Editing a nanobody against a DUF2294 family protein

The target was a DUF2294 family protein from an Actinomycetota bacterium.

Target sequence: MPTDQVHLRGGELNAALASAVVGIYRTHLGRGPSSACTLHNDDVVTVVMREVMTNAERSLAISGSGPDVSNMRRLFQDTMETDFRVAVERLTDRKVVAFISGNSVNPDVAVETFILDAAL

Starting nanobody, numbered sequentially along the chain: QVQLQESGGGLVQAGGSLRLSCAASGSISSIIINGWYRQAPGKEREFVAGINKIGRTGYADSVKGRFTISRDNDTVYLQMNSLKPEDTAVYYCAAIVLLPDDDDDDEIYWGQGTQVTVSS

Folding the sequences together gives this model.
Amino acid sequence: MPTDQVHLRGGELNAALASAVVGIYRTHLGRGPSSACTLHNDDVVTVVMREVMTNAERSLAISGSGPDVSNMRRLFQDTMETDFRVAVERLTDRKVVAFISGNSVNPDVAVETFILDAAL
Amino acid sequence: QVQLQESGGGLVQAGGSLRLSCAASGSISSIIINGWYRQAPGKEREFVAGINKIGRTGYADSVKGRFTISRDNDTVYLQMNSLKPEDTAVYYCAAIVLLPDDDDDDEIYWGQGTQVTVSS
């Protein structure tokens, strides 16, 4: 069946992408965000997640008055890159040619942006 | 529960080297990130280096190229080369542990700290 896999579009694709990315966060960090949404246009996919901070990150933010959550989040995101690429390529039937992670601690937001080799 | 014990701190002259060790015991199979932090007198605690469960590492800009984090089973190391007086601080190892039950979140555990003093 892989060669005739259903090609999701629009809202169904967005939901599948968000669900995959959230699941990967949960697997690697022990916790997923409280909300996620996916935007895509042409060759760009962005998943925006809110309230992703784990207990460990919260402890660092409180005890350090500290800016170090971003460094930790980056290490987590690095761990997840391969899984993200596999999931996104499978769901979009495209290659990921660039992957960009972004973080904000206050407000608590993470973004995962994928540049594809062709428009959706 | 994870317990962490640092060793290897001491007094060293500028330009010298030290190697810190952090031995972990308890539920170490659940560790997802190991890290080193430091706190100098009158300053906030800051991130120094981290290593995730797949071996990817991250460093603060101030130590890049001089410090190397590594891991061998239950022991994490910080090799510190070309030490500067500005590196004087208490160094703490940390472990972020994935919690096993329905919580699905994580927690951070700290060592007691080891003093590093770099004289000019």

All structures and effects on binding described here were computed, and none was measured.

The first round tried D106T in CDR3 and produced a better predicted binder. The aspartate had made hydrogen bonds with the target's T54, N55 and A56, where a loop runs into a helix. Threonine gave up the bonds to N55 but kept those to T54 and the backbone of A56. It also gained a bond between its own backbone and that of A56, and it packed against the target's L29. Threonine offers a hydroxyl beside a methyl group, which probably suited this partly polar, partly hydrophobic spot better than a carboxylate did. The variant became the reference.

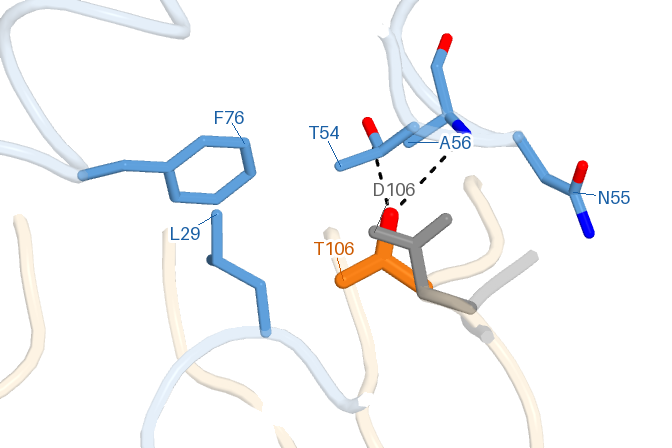
D106T is shown with the target's L29, T54, N55, A56 and F76, with the old side chain in gray, the new one in orange and target residues in blue. These views use one predicted model apiece and draw its polar contacts as dashes; the description keeps to bonds found in a majority of the models.

E107Y, at the next position of CDR3, left predicted binding about the same. The glutamate had only grazed the target's A56, whereas the tyrosine rested against the target's N55. At the same time, the binder's T106 lost its side-chain hydrogen bond to the backbone of A56, so the gain and the loss may have cancelled. The edit was not kept.

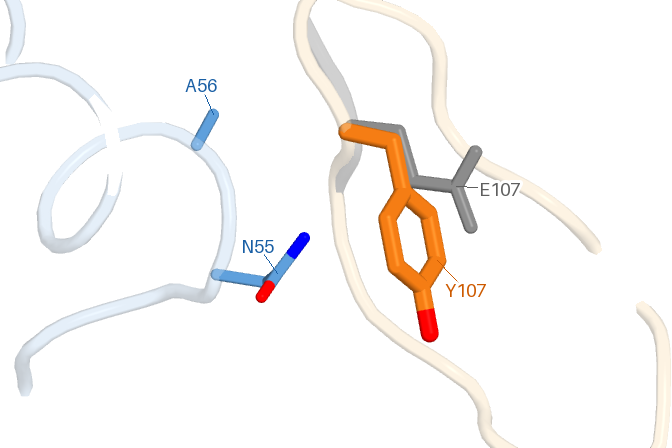
E107Y is shown beside the target's N55 and A56.

Round three combined G58E in CDR2 with D105K in CDR3, and the result was a poorer predicted binder. The glycine had scarcely reached the target's L75. Glutamate packed against the target's R74 and L75 and formed a salt bridge with R74, although it also lay near the like charge of D78.

In CDR3, D105 had packed against the target's R31, T54 and N55, bonded to the backbone of N55 and paired with the target's R58. Lysine held no lasting contact there, and the neighboring T106 lost its hydrogen bond to T54 and its backbone pairing with A56. A positive charge facing these arginines was a likely cause of the decline, but the round could not separate the two edits. Both were dropped.

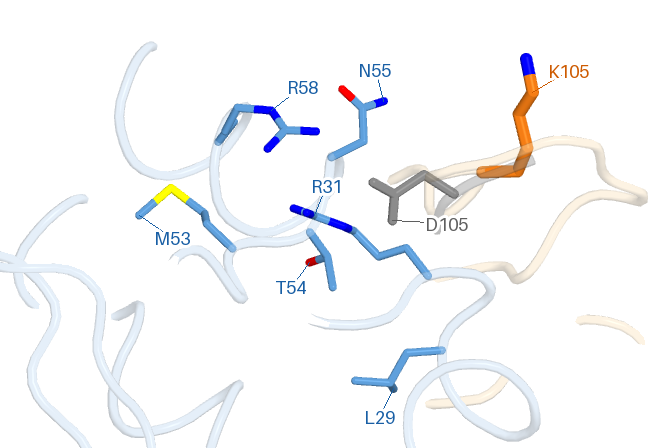
D105K is shown among the target's R31, T54, N55 and R58.

With I51V in CDR2, predicted binding was essentially unchanged. Isoleucine and valine alike made only marginal contact with the target's L75, so the methylene group that was removed had apparently contributed little to the interface. The reference kept its isoleucine.

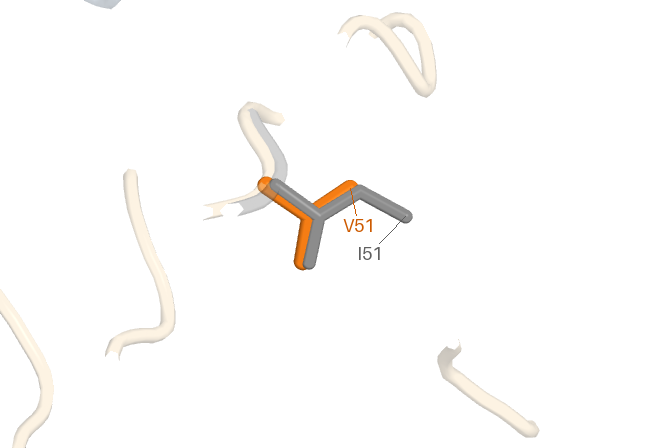
I51V is shown with no target residue near enough to be drawn.

I54V/T106E gave a far poorer predicted binder. In the reference, I54 of CDR2 lay against the target's T79, while T106 touched L29 and bonded to T54 and A56. The variant could not be placed on the target with confidence, so its contacts could not be read. Valine may have shortened the reach to T79, and glutamate may have been too long for a site that had accepted aspartate and threonine. Either edit or both could have been responsible, and neither was retained.

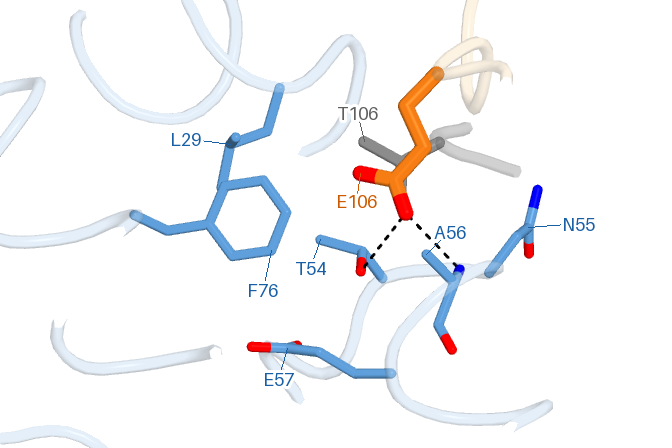
T106E is shown with the target's L29, T54, N55, A56 and F76.

Round six made the adjacent edits D105S/T106F, and predicted binding fell sharply. Again no reliable binding position emerged. Serine could not have supplied the charge that paired D105 with the target's R58. Phenylalanine removed the hydroxyl of T106 and introduced a large ring where the binder's backbone had closely approached the target's A56. Both changes plausibly disturbed the way CDR3 sat on the target, in unknown proportions, and the reference stayed as it was.

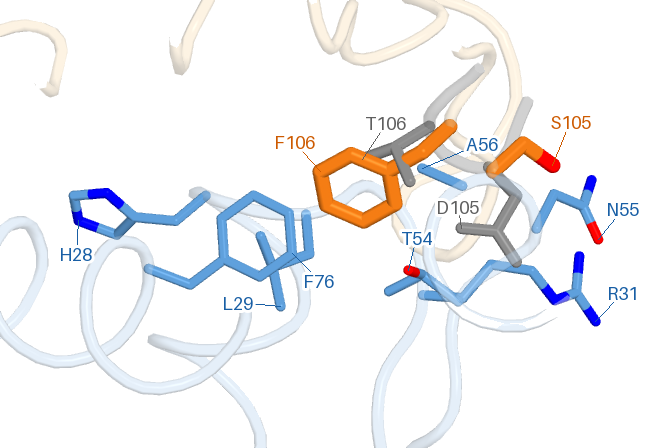
T106F and D105S are laid onto the reference's pose, near the target's L29, R31, T54, N55, A56 and F76.

I33W, in CDR1, made the nanobody a poorer predicted binder. Isoleucine had packed against the target's L75 and F76. Tryptophan kept that packing and extended it to M72, and the binder's R56 gained a salt bridge with the target's D78. Farther away, however, the framework residue F47 lost its backbone hydrogen bond to the target's D68 and its contact with N71, and I108 of CDR3 came away from the target's A56. The larger ring seemed to have shifted the nanobody on the helical surface, adding local contact at the expense of the overall fit. It was not carried forward.

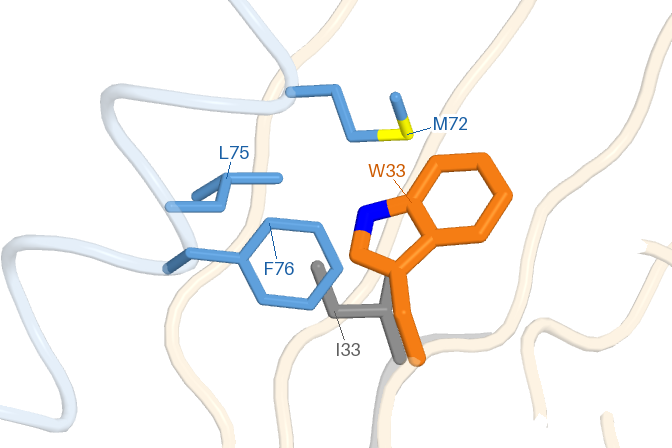
I33W is shown against the target's M72, L75 and F76.

The single edit D105Y yielded a much poorer predicted binder, for which no dependable complex was obtained. Because nothing else had changed, this round showed that replacing D105 could by itself undo the modelled interaction. The short, negative aspartate had fitted against the target's R31, T54 and N55 while pairing with the target's R58. Tyrosine was both uncharged and much larger, and either property could have accounted for the loss. Aspartate was retained.

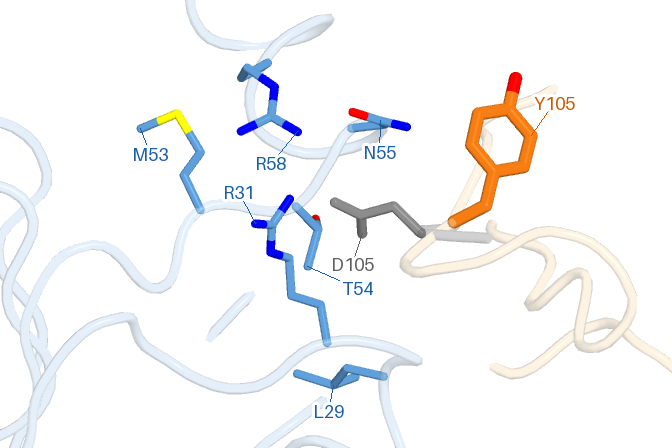
D105Y is shown among the target's R31, T54, N55 and R58.

A far poorer predicted binder also came from N52L/D105W, whose placement on the target was likewise uncertain. N52 in CDR2 had formed hydrogen bonds with the target's T79 and the backbone of L75, which a leucine side chain cannot make. Tryptophan at 105 repeated the exchange of a small acid for a bulky ring. Given the result with tyrosine, that edit may have been sufficient, so the round said little about N52 itself. Both edits were discarded.

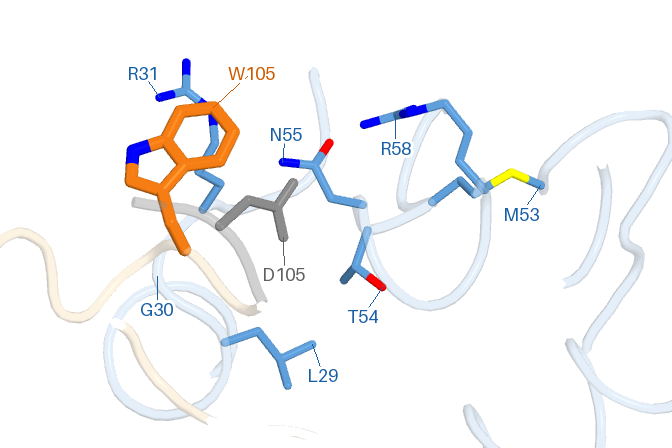
D105W is laid onto the reference's pose, near the target's R31, T54, N55 and R58.

Round ten introduced G50Y in CDR2, which proved a much poorer predicted binder. The glycine had made only faint contact with the target's L75, and the variant gave no trustworthy pose from which to read new contacts. The likeliest explanation was a lack of room, with the ring crowding either the target helix or the binder's own neighboring side chains. A glycine with little contact evidently did not guarantee space to fill, and it stayed in place.

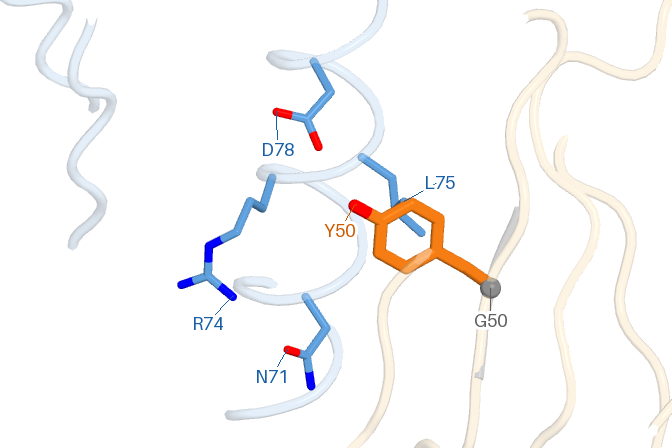
G50Y is laid onto the reference's pose, beside the target's N71, R74, L75 and D78.

G58R, also in CDR2, gave a better predicted binder. Where glycine had hardly touched the target's L75, arginine lay along R74 and L75 and formed a salt bridge with the target's D78. Its charge came close to that of R74, but the packing and the new ion pair apparently outweighed the repulsion. Glutamate in round three had made similar packing with the opposite charge pairing, although the accompanying D105K prevented a fair comparison. The design carrying D106T/G58R became the reference.

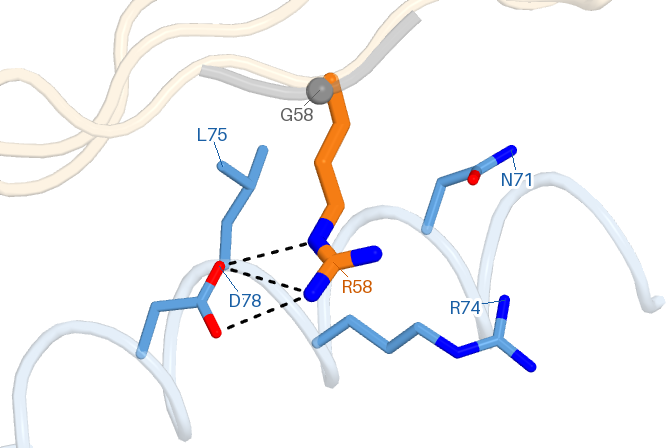
G58R is shown with the target's N71, R74, L75 and D78.

On this new reference, E107Y again made no appreciable difference to predicted binding. Tyrosine packed against the target's N55, replacing the glutamate's glancing contacts with N55 and A56. As before, T106 lost its side-chain bond to the backbone of A56, and this time the binder's L98 also lost contact with the target's G30. The edit appeared to trade one set of contacts for another and was set aside.

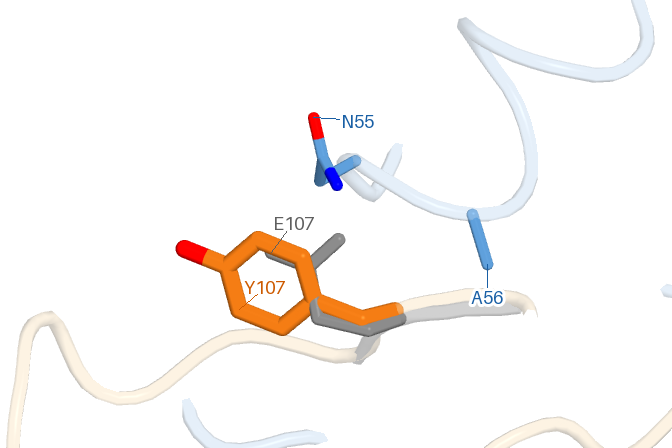
E107Y is shown next to the target's N55 and A56.

R56K in CDR2 was neither a better nor a poorer predicted binder. Arginine had packed against the target's D78 and formed a salt bridge with it, whereas lysine kept only the packing. The framework residue R45 also lost its hydrogen bond to the target's S63, and the binder's I54 lost contact with T79. The contacts did not explain why these losses cost so little. The reference remained unchanged.

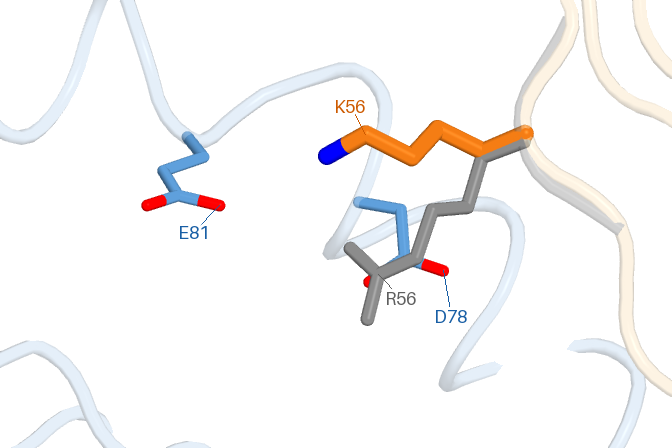
R56K is shown with the target's D78 and E81.

Round fourteen paired D104P with E107Y in CDR3, and the nanobody became a better predicted binder. D104 had only brushed the target's L29 and G30, while proline packed against G30. Tyrosine again lay on the target's N55, with the same losses at the binder's L98 and T106 as in round twelve, but T106 now also packed against the target's T54 and F76.

Since E107Y alone had been neutral on this same reference, the gain pointed to D104P, either by itself or in concert with the tyrosine. Proline restricts the backbone, and it may have held the loop in a shape that seated T106 more snugly. Both edits entered the reference.

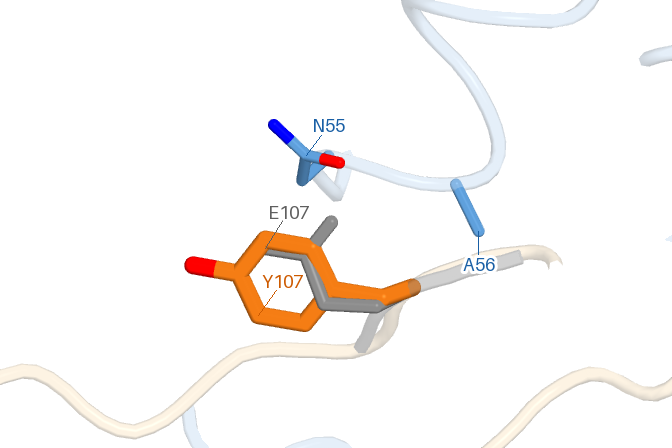
E107Y, one of the round's two edits, is shown with the target's N55 and A56.

Predicted binding held about level with I32L in CDR1. Leucine packed against the target's F76 just as isoleucine had, and the binder's I33 picked up a contact with the target's M72. The site seemed to accept either shape of aliphatic side chain, and the edit was not adopted.

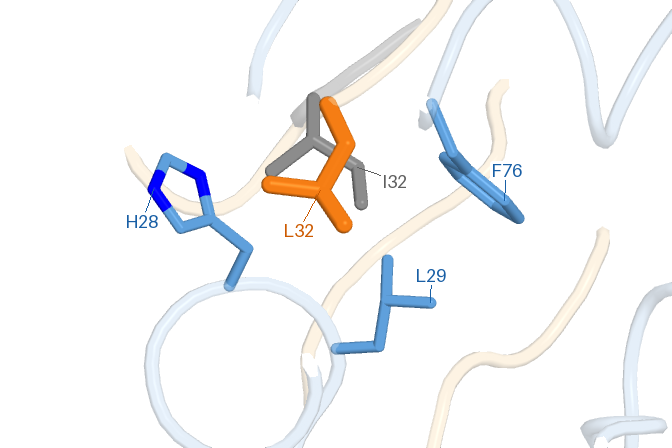
I32L is shown near the target's H28, L29 and F76.

R56K, repeated on the current reference, once more left predicted binding much as it was. Here the arginine had formed salt bridges with the target's D78 and E81, and lysine retained only the packing against D78. These ion pairs apparently added little, perhaps because water competed for them or because lysine still offered a positive charge near the acidic patch. Arginine was kept.

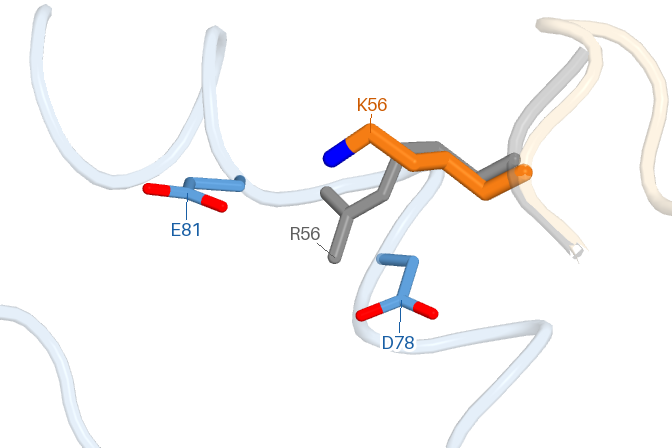
R56K is shown beside the target's D78 and E81.

The best design overall was the reference from round fourteen, carrying G58R/D104P/D106T/E107Y. It was a far better predicted binder than the starting nanobody, and its interface was modelled with confidence.

Final sequence: QVQLQESGGGLVQAGGSLRLSCAASGSISSIIINGWYRQAPGKEREFVAGINKIGRTRYADSVKGRFTISRDNDTVYLQMNSLKPEDTAVYYCAAIVLLPDDDPDTYIYWGQGTQVTVSS

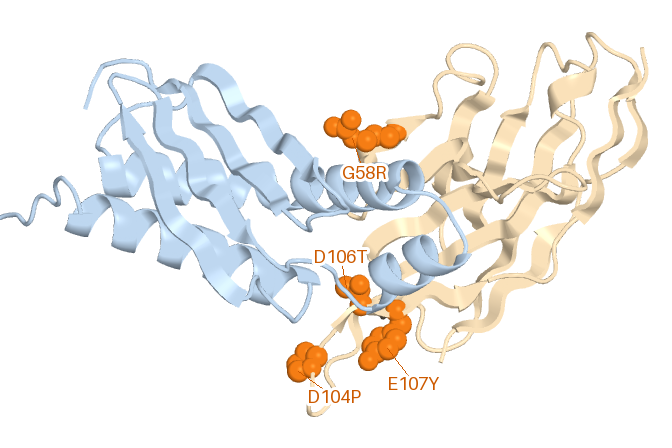
The whole final complex is shown with the target in pale blue, the binder in pale orange and the side chains that differ from the start as orange spheres.

Taken together, the predictions favored a binder that covered the target's hydrophobic helical surface with moderately sized side chains. The binder's I32, I33 and I96 between them met the target's M72, L75 and F76, and L98 met L29. Its Y37, I108 and W110 lay on the target's L60, while F47 held D68 and N71, although these binder positions were never varied. In CDR2, N52 bonded to the target's L75 and T79, and the predictions favored an arginine at 58 that could pack on R74 and L75 and reach D78. Position 56 accepted arginine or lysine, 32 accepted isoleucine or leucine, and 51 accepted isoleucine or valine.

In CDR3, the predictions favored aspartate at 105, facing the target's R31 and R58, and the small hydroxyl-bearing threonine at 106, bonded to T54 and A56. They also favored proline at 104 against the target's G30, tested only alongside tyrosine at 107. They disfavored large aromatic rings at binder positions 33, 50 and 105. Every variant that replaced D105 was a poorer predicted binder, as were those with glutamate or phenylalanine at 106, though most of these carried a second edit.